Student: The target is a bacteriocin immunity protein from Secundilactobacillus kimchicus: MEVTKEQLNQLVDKAVEEKLSAMVDKPKRPREWTKLSQEIENHLSHFGNPDAYQLKNSINTILRIKLHVRNVYQINSSNINEARKIVQGLLNTI

The starting binder is a nanobody: QVQLQESGGGLVAAGGSLRLSCAASGNTSSLFEMGWYRQAPGKERELVASIRIYGYANYADSVKGRFTISRDNAKNTVYLAMASLKPEDTAVYYCAAVDEDNDDYDDDGYPNFQYWGQGTQVTVSS

Co-folded model of the target and the binder:
Amino acid sequence: MEVTKEQLNQLVDKAVEEKLSAMVDKPKRPREWTKLSQEIENHLSHFGNPDAYQLKNSINTILRIKLHVRNVYQINSSNINEARKIVQGLLNTI
Amino acid sequence: QVQLQESGGGLVAAGGSLRLSCAASGNTSSLFEMGWYRQAPGKERELVASIRIYGYANYADSVKGRFTISRDNAKNTVYLAMASLKPEDTAVYYCAAVDEDNDDYDDDGYPNFQYWGQGTQVTVSS
């Protein structure tokens, strides 16, 4: 199927609006994620940089993928138990 | 939608001290790291110091032992205490910050910063 000029313009407009919205309206950091993130950071405090950055980024990436979320601010009461299980497994190996 | 406002720059004699401040406003609850970069005329912007939300700090080799970064999370403000200043510290100093959900890292594993202030001039005279 060929994309018409109008369909392309609509796709571009949507992408621009989504990027602008992401720049303006950051999701509120859920309390459940805040607690888990602080626990992760505390566990990582014994690593130097850049190892600590790389480990935190890797944990966040694995969580996004395994929980099927776009960002860690979607980790909340509905999925925090699964998130903690994933994090516990990861922290046990590092 | 985070705005960063630097203050504390100015002219100081070699061997002197300055303290830079950077206040963040807007959607600041998720700022993971804040820090300072500087750019001297004809040079590339370079990291000076940065600090994570729980207080772990990074320093460029050229400022270790002379500069101290600190952070007040309640005020969303980062400070750079600069001591034993040298003429080579002359530069525009930029406040920068990055969101916790950032996945943009450089080849050395450090985060690429997302938010930038307008900069404050520091001039160290001999």

Where do they meet?

Tutor: Mostly on the target's helices. Its Tyr53 is surrounded by residues from all three binder CDR loops, while acidic CDR3 residues reach its Arg29, Lys56 and Arg64. Numbering is sequential along each chain, not by antibody convention. Every structure, gain and loss here is computed rather than measured.

Student: Would Tyr54Arg/Tyr105Lys give a stronger or weaker binder?

Tutor: Weaker, by prediction, with no reliable pose. The binder's Tyr54 rests against target Glu41, and its Tyr105 against target Asn57. Flexible chains may replace that ring packing poorly, though either swap could be responsible.

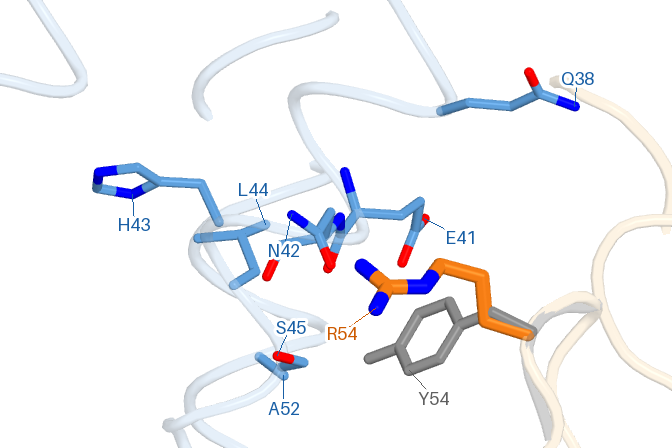
Tyr54Arg near target Glu41 and Asn42, with the old side chain gray, the new one orange and target residues blue. Dashes in these pictures mark polar contacts in a single prediction; the description keeps to bonds found in a majority of the models.

Student: Would Glu33Ile/Asp101Gly hurt binding?

Tutor: Yes, it's predicted to hurt, and the pose becomes uncertain. Binder Glu33 hydrogen-bonds to target Tyr53, which isoleucine's side chain cannot do. Glycine removes the carboxylate that pairs binder Asp101 with target Arg64.

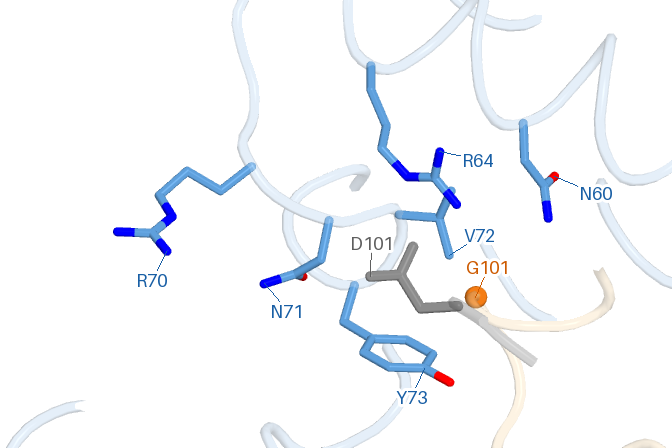
Asp101Gly beside target Arg64, Val72 and Tyr73.

Student: What does Ser30Lys/Gln114Glu do to affinity?

Tutor: It reduces predicted affinity, leaving no dependable pose. Binder Ser30 lies against target Tyr73, while binder Gln114 has no steady partner. Lysine would put positive charge near the target's Lys26 and Arg29, possibly causing repulsion.

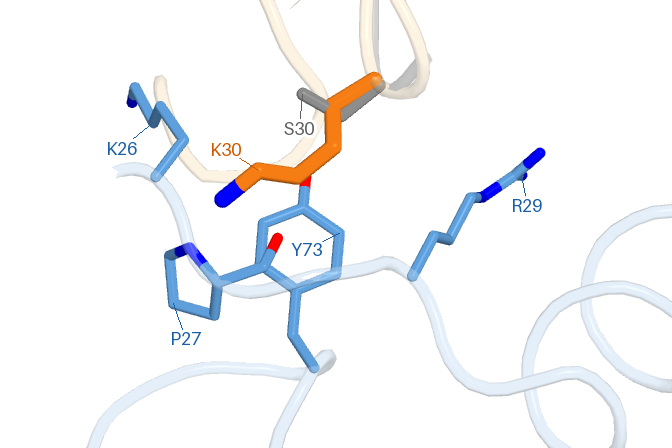
Ser30Lys near target Lys26, Arg29 and Tyr73.

Student: Does Asp99Leu/Asn102Ser/Tyr115Thr make it stickier?

Tutor: No, it's modelled as less sticky, with no clear placement. Binder Asp99 hydrogen-bonds to target Tyr73, a bond leucine gives up. The other two positions make little or no contact, so I suspect Asp99Leu, although it isn't isolated.

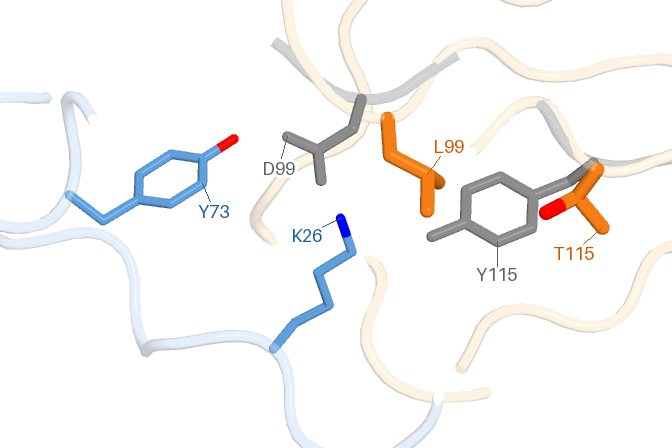
Asp99Leu and Tyr115Thr with target Lys26 and Tyr73.

Student: If we make Ser30Asn/Gln114Glu, do we lose affinity?

Tutor: No, we're predicted to gain it, and this becomes the current lead. Binder Asn30 keeps the contact with target Tyr73 and adds a hydrogen bond to the backbone of target Arg29. Binder Tyr105 also gains packing on target Tyr53, while Glu114 on the binder has no steady partner. The Ser30Lys variant also carried Glu114, so asparagine suits position 30 better than lysine.

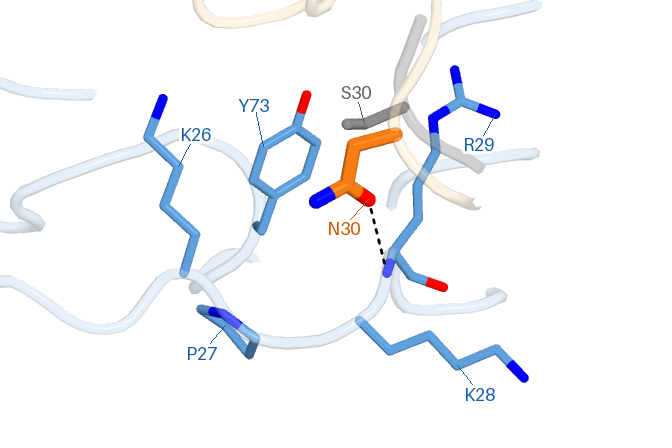
Ser30Asn beside target Arg29 and Tyr73.

Student: Imagine the current lead with Asp99Asn/Glu100Asp. How does it compare?

Tutor: Its computed affinity is far lower, and its pose is unresolved. In the lead, binder Asp99 forms a salt bridge with target Lys26, and binder Glu100 with target Arg29 and Lys56. Asparagine drops a charge, whereas aspartate keeps one on a shorter chain. The lost charge may matter more.

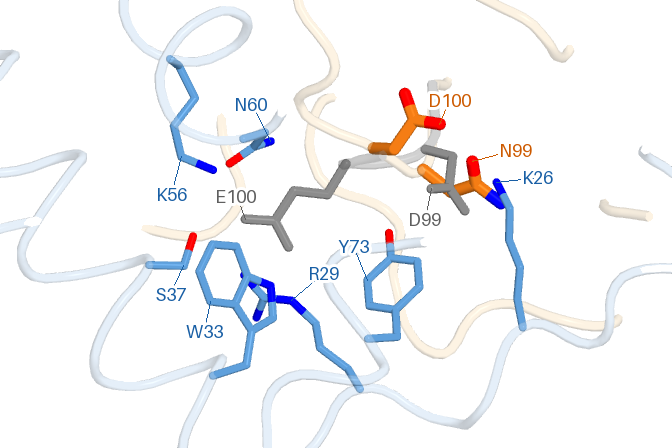
Glu100Asp and Asp99Asn among target Lys26, Arg29 and Lys56.

Student: Is Asn30Gly/Phe32Tyr/Tyr54Lys stronger or weaker?

Tutor: Much stronger in the prediction, so all three enter the current lead. Binder Tyr32 keeps phenylalanine's contacts with target Glu41 and Lys56 and adds target Tyr53. Binder Lys54 gives up tyrosine's contacts with target Arg29, Thr34, Ser37 and Gln38, but stays against Glu41 and hydrogen-bonds to Asn42. Binder Gly30 loses asparagine's hydrogen bond, yet the backbone of neighboring Ser29 now bonds to target Arg29. Glycine may let the loop settle, but no single swap can take the credit.

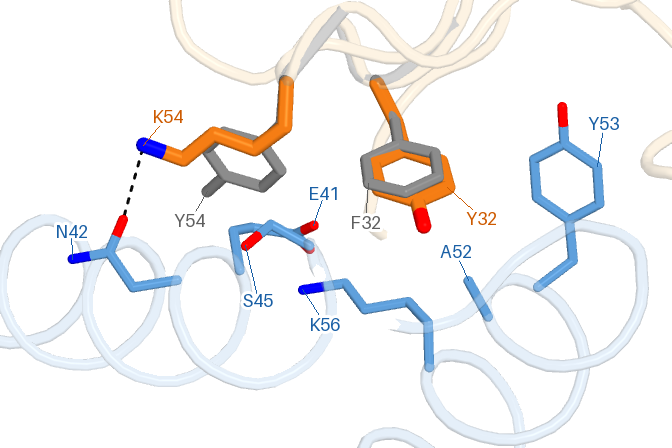
Tyr54Lys and Phe32Tyr with target Glu41, Asn42, Tyr53 and Lys56.

Student: Would Tyr32Arg/Tyr56Val hurt?

Tutor: Yes, it's expected to hurt badly, and no convincing pose emerges. Arginine replaces the binder ring lying against target Tyr53 and Lys56, bringing like charges together. Valine is probably too short to cover target Gly48 and Asn49 as binder Tyr56 does.

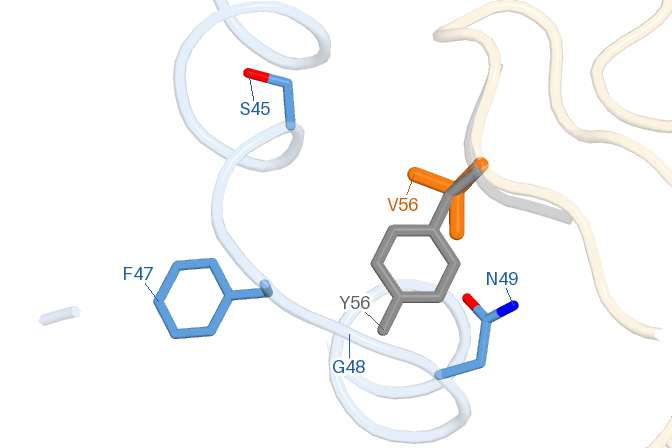
Tyr56Val beside target Gly48 and Asn49.

Student: What happens to affinity with Ser29Val/Asp101Leu?

Tutor: It drops sharply in the model, with no settled pose. Binder Ser29 touches target Arg29, and binder Asp101 pairs with target Arg64. Greasy side chains seem poorly matched to these charged neighbors, and leucine cannot form a salt bridge.

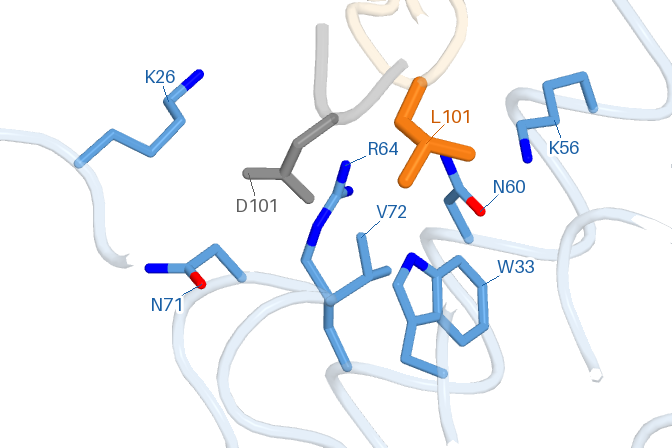
Asp101Leu near target Arg64, Asn71 and Val72.

Student: Is Gly30Val/Asp103Tyr stickier?

Tutor: No, it's predicted to be far less sticky, and its placement is doubtful. Binder Gly30 only grazes target Arg29 and Tyr73, as binder Asp103 does target Asn57 and Arg64, so the contacts explain little. Added bulk might distort either loop.

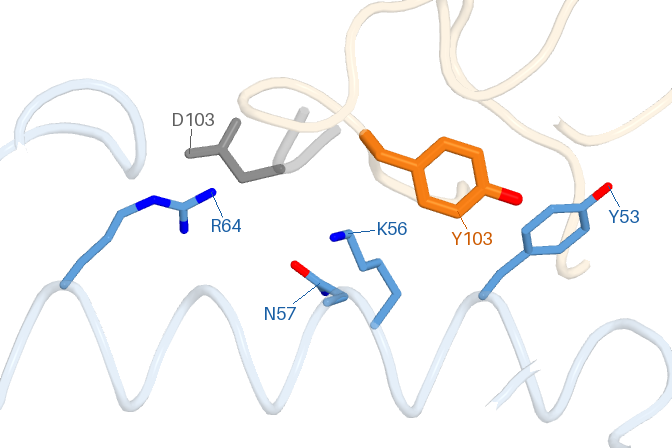
Asp103Tyr near target Asn57 and Arg64.

Student: Do we lose affinity with Tyr32Leu/Ser50Thr/Tyr105Ser?

Tutor: Yes, computed affinity falls steeply, and there's no trustworthy pose. The binder's Tyr32 and Tyr105 both press against target Tyr53, which its Ser50 merely brushes. Removing both rings plausibly leaves that tyrosine poorly covered.

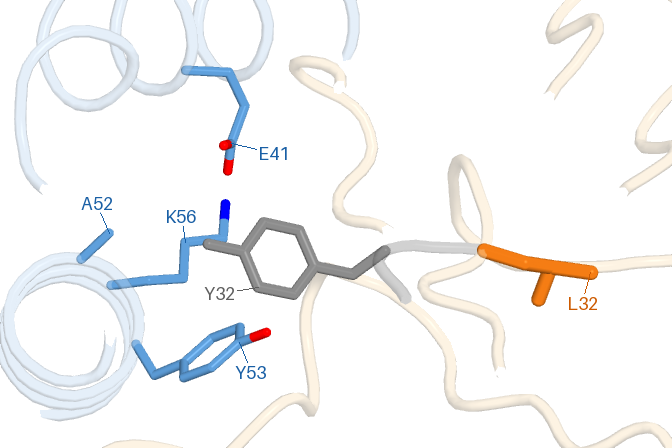
Tyr32Leu beside target Glu41, Tyr53 and Lys56.

Student: Suppose only Arg52Phe/Tyr110Ile separates a variant from the current lead. How does it fare?

Tutor: Its expected affinity is much lower, with the pose in doubt. Binder Arg52 hydrogen-bonds to target Asn49 and the backbone of target Phe47, and phenylalanine has no donors for that. Isoleucine removes the binder ring spanning target Asn49, Pro50 and Tyr53.

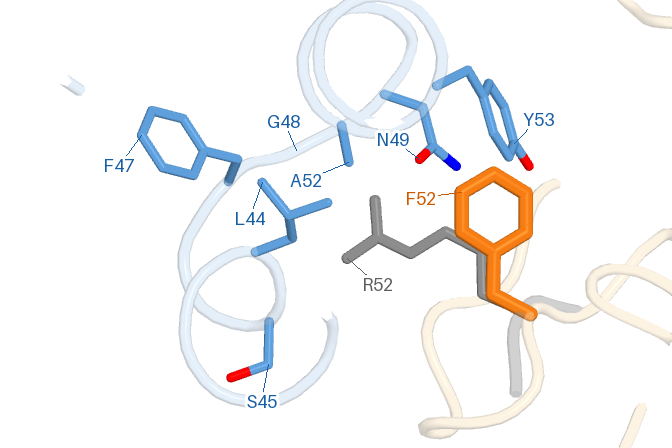
Arg52Phe near target Phe47, Asn49 and Tyr53.

Student: Would you call Arg52Asp/Asn58Glu stronger or weaker?

Tutor: Far weaker, as modelled, with no firm pose. Binder Asn58 hydrogen-bonds to target Asn49 and Tyr53, next to the bonds made by binder Arg52. Both swaps replace donors with carboxylates, which likely unravels that network.

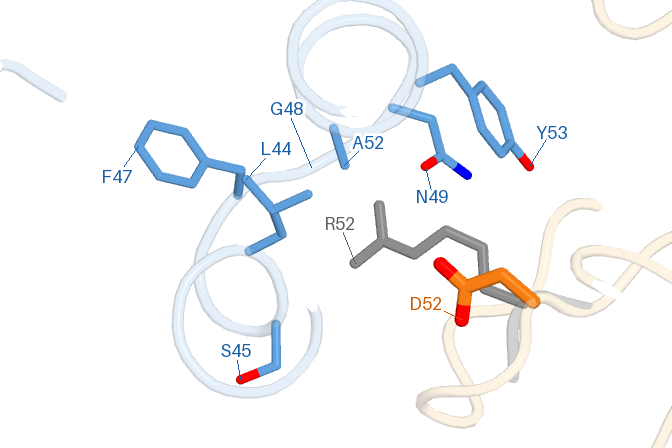
Arg52Asp near target Phe47, Asn49 and Ala52.

Student: Would Ser29Lys/Asn58His hurt its grip?

Tutor: Yes, severely, the prediction says, and the pose is uncertain. Lysine puts positive charge beside target Arg29, where serine made a backbone hydrogen bond. Histidine can hydrogen-bond, but may not fit against target Asn49 and Tyr53 as asparagine does.

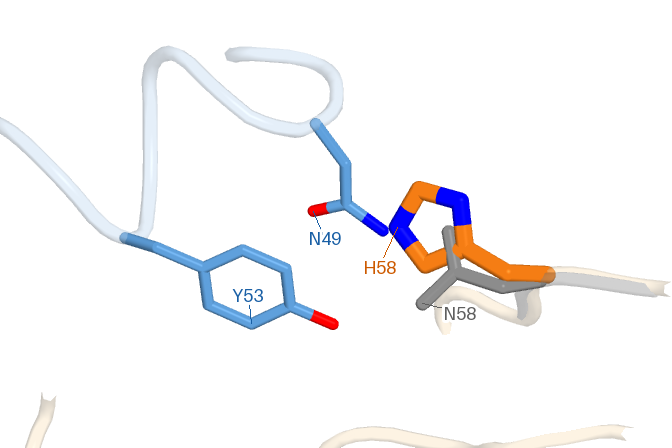
Asn58His beside target Asn49 and Tyr53.

Student: What does Ser29Asp/Glu100Asp do to affinity?

Tutor: It raises predicted affinity, and both swaps join the current lead. Binder Asp29 trades serine's backbone bond for a salt bridge with target Arg29. Binder Asp100 keeps its own bridge to that arginine and its hydrogen bonds to target Trp33, Ser37 and Tyr73, though its bridge to target Lys56 becomes a backbone hydrogen bond. Binder Asp101 loses its bridge to target Arg64. Since Asp100 is tolerated here, Asp99Asn looks the likelier cause of the earlier drop, albeit in a different background.

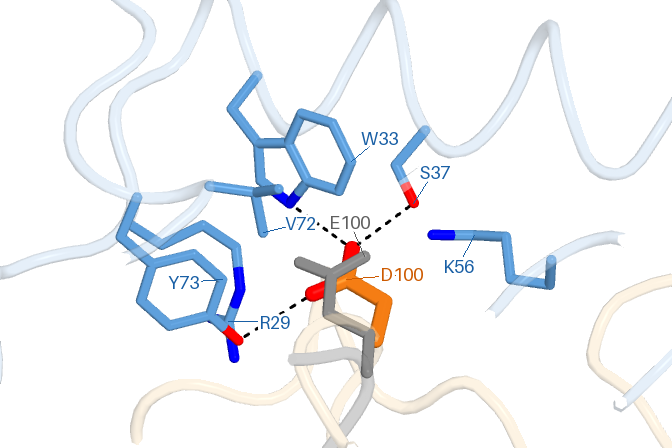
Glu100Asp among target Arg29, Trp33, Ser37 and Tyr73.

Student: Does Asp29Ser/Gly30Lys/Arg52Asp make it stickier?

Tutor: No, it's computed to be much less sticky, without a credible pose. Serine undoes the salt bridge to target Arg29, and lysine adds positive charge nearby. Binder Arg52 pairs with target Glu41 in this lead, so aspartate could turn attraction into repulsion.

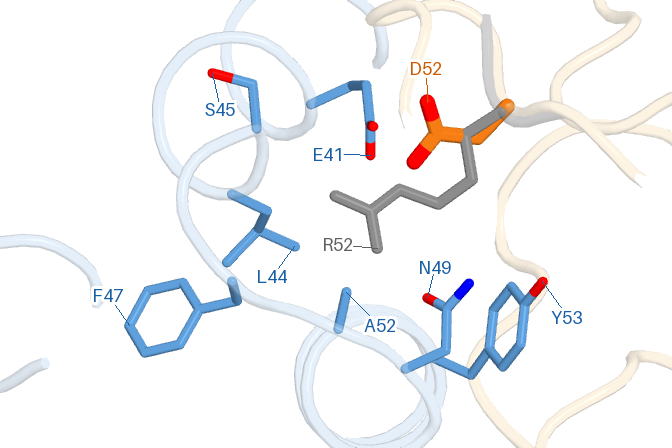
Arg52Asp near target Glu41, Leu44, Phe47 and Asn49.

Student: Which design comes out best?

Tutor: The current lead, with Ser29Asp/Ser30Gly/Phe32Tyr/Tyr54Lys/Glu100Asp/Gln114Glu relative to the start. It is predicted to bind far better, with a confidently modelled interface: QVQLQESGGGLVAAGGSLRLSCAASGNTDGLYEMGWYRQAPGKERELVASIRIKGYANYADSVKGRFTISRDNAKNTVYLAMASLKPEDTAVYYCAAVDDDNDDYDDDGYPNFEYWGQGTQVTVSS

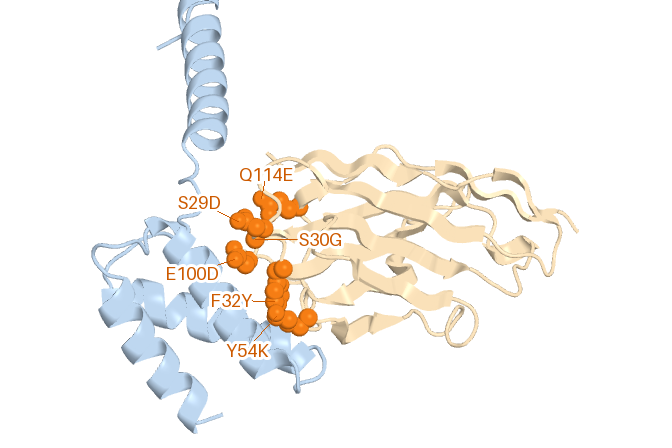
The final complex, target pale blue and binder pale orange, with side chains that differ from the start as orange spheres.

Student: So what does this target want?

Tutor: The predictions favor three features, though the swaps came in groups, so single-position preferences are inferences. First, acids facing the target's basic patch: binder Asp29, Asp99 and Asp100 pair with its Arg29, and binder Asp99, Asp101 and Glu114 with its Lys26.

Second, a cradle for target Tyr53, with rings at binder positions 32, 105 and 110 and hydrogen bonds from binder Glu33 and Asn58.

Third, donors in CDR2. Binder Arg52 reaches target Glu41, Asn49 and nearby backbone, and binder Lys54 reaches target Asn42, while binder Tyr56 covers target Gly48 and Asn49.

On the binder, the predictions favor keeping position 30 small and avoiding lysine at 29 or 30, uncharged residues at 99 or 101, replacement of Arg52 or Asn58, and loss of the rings around the target's Tyr53.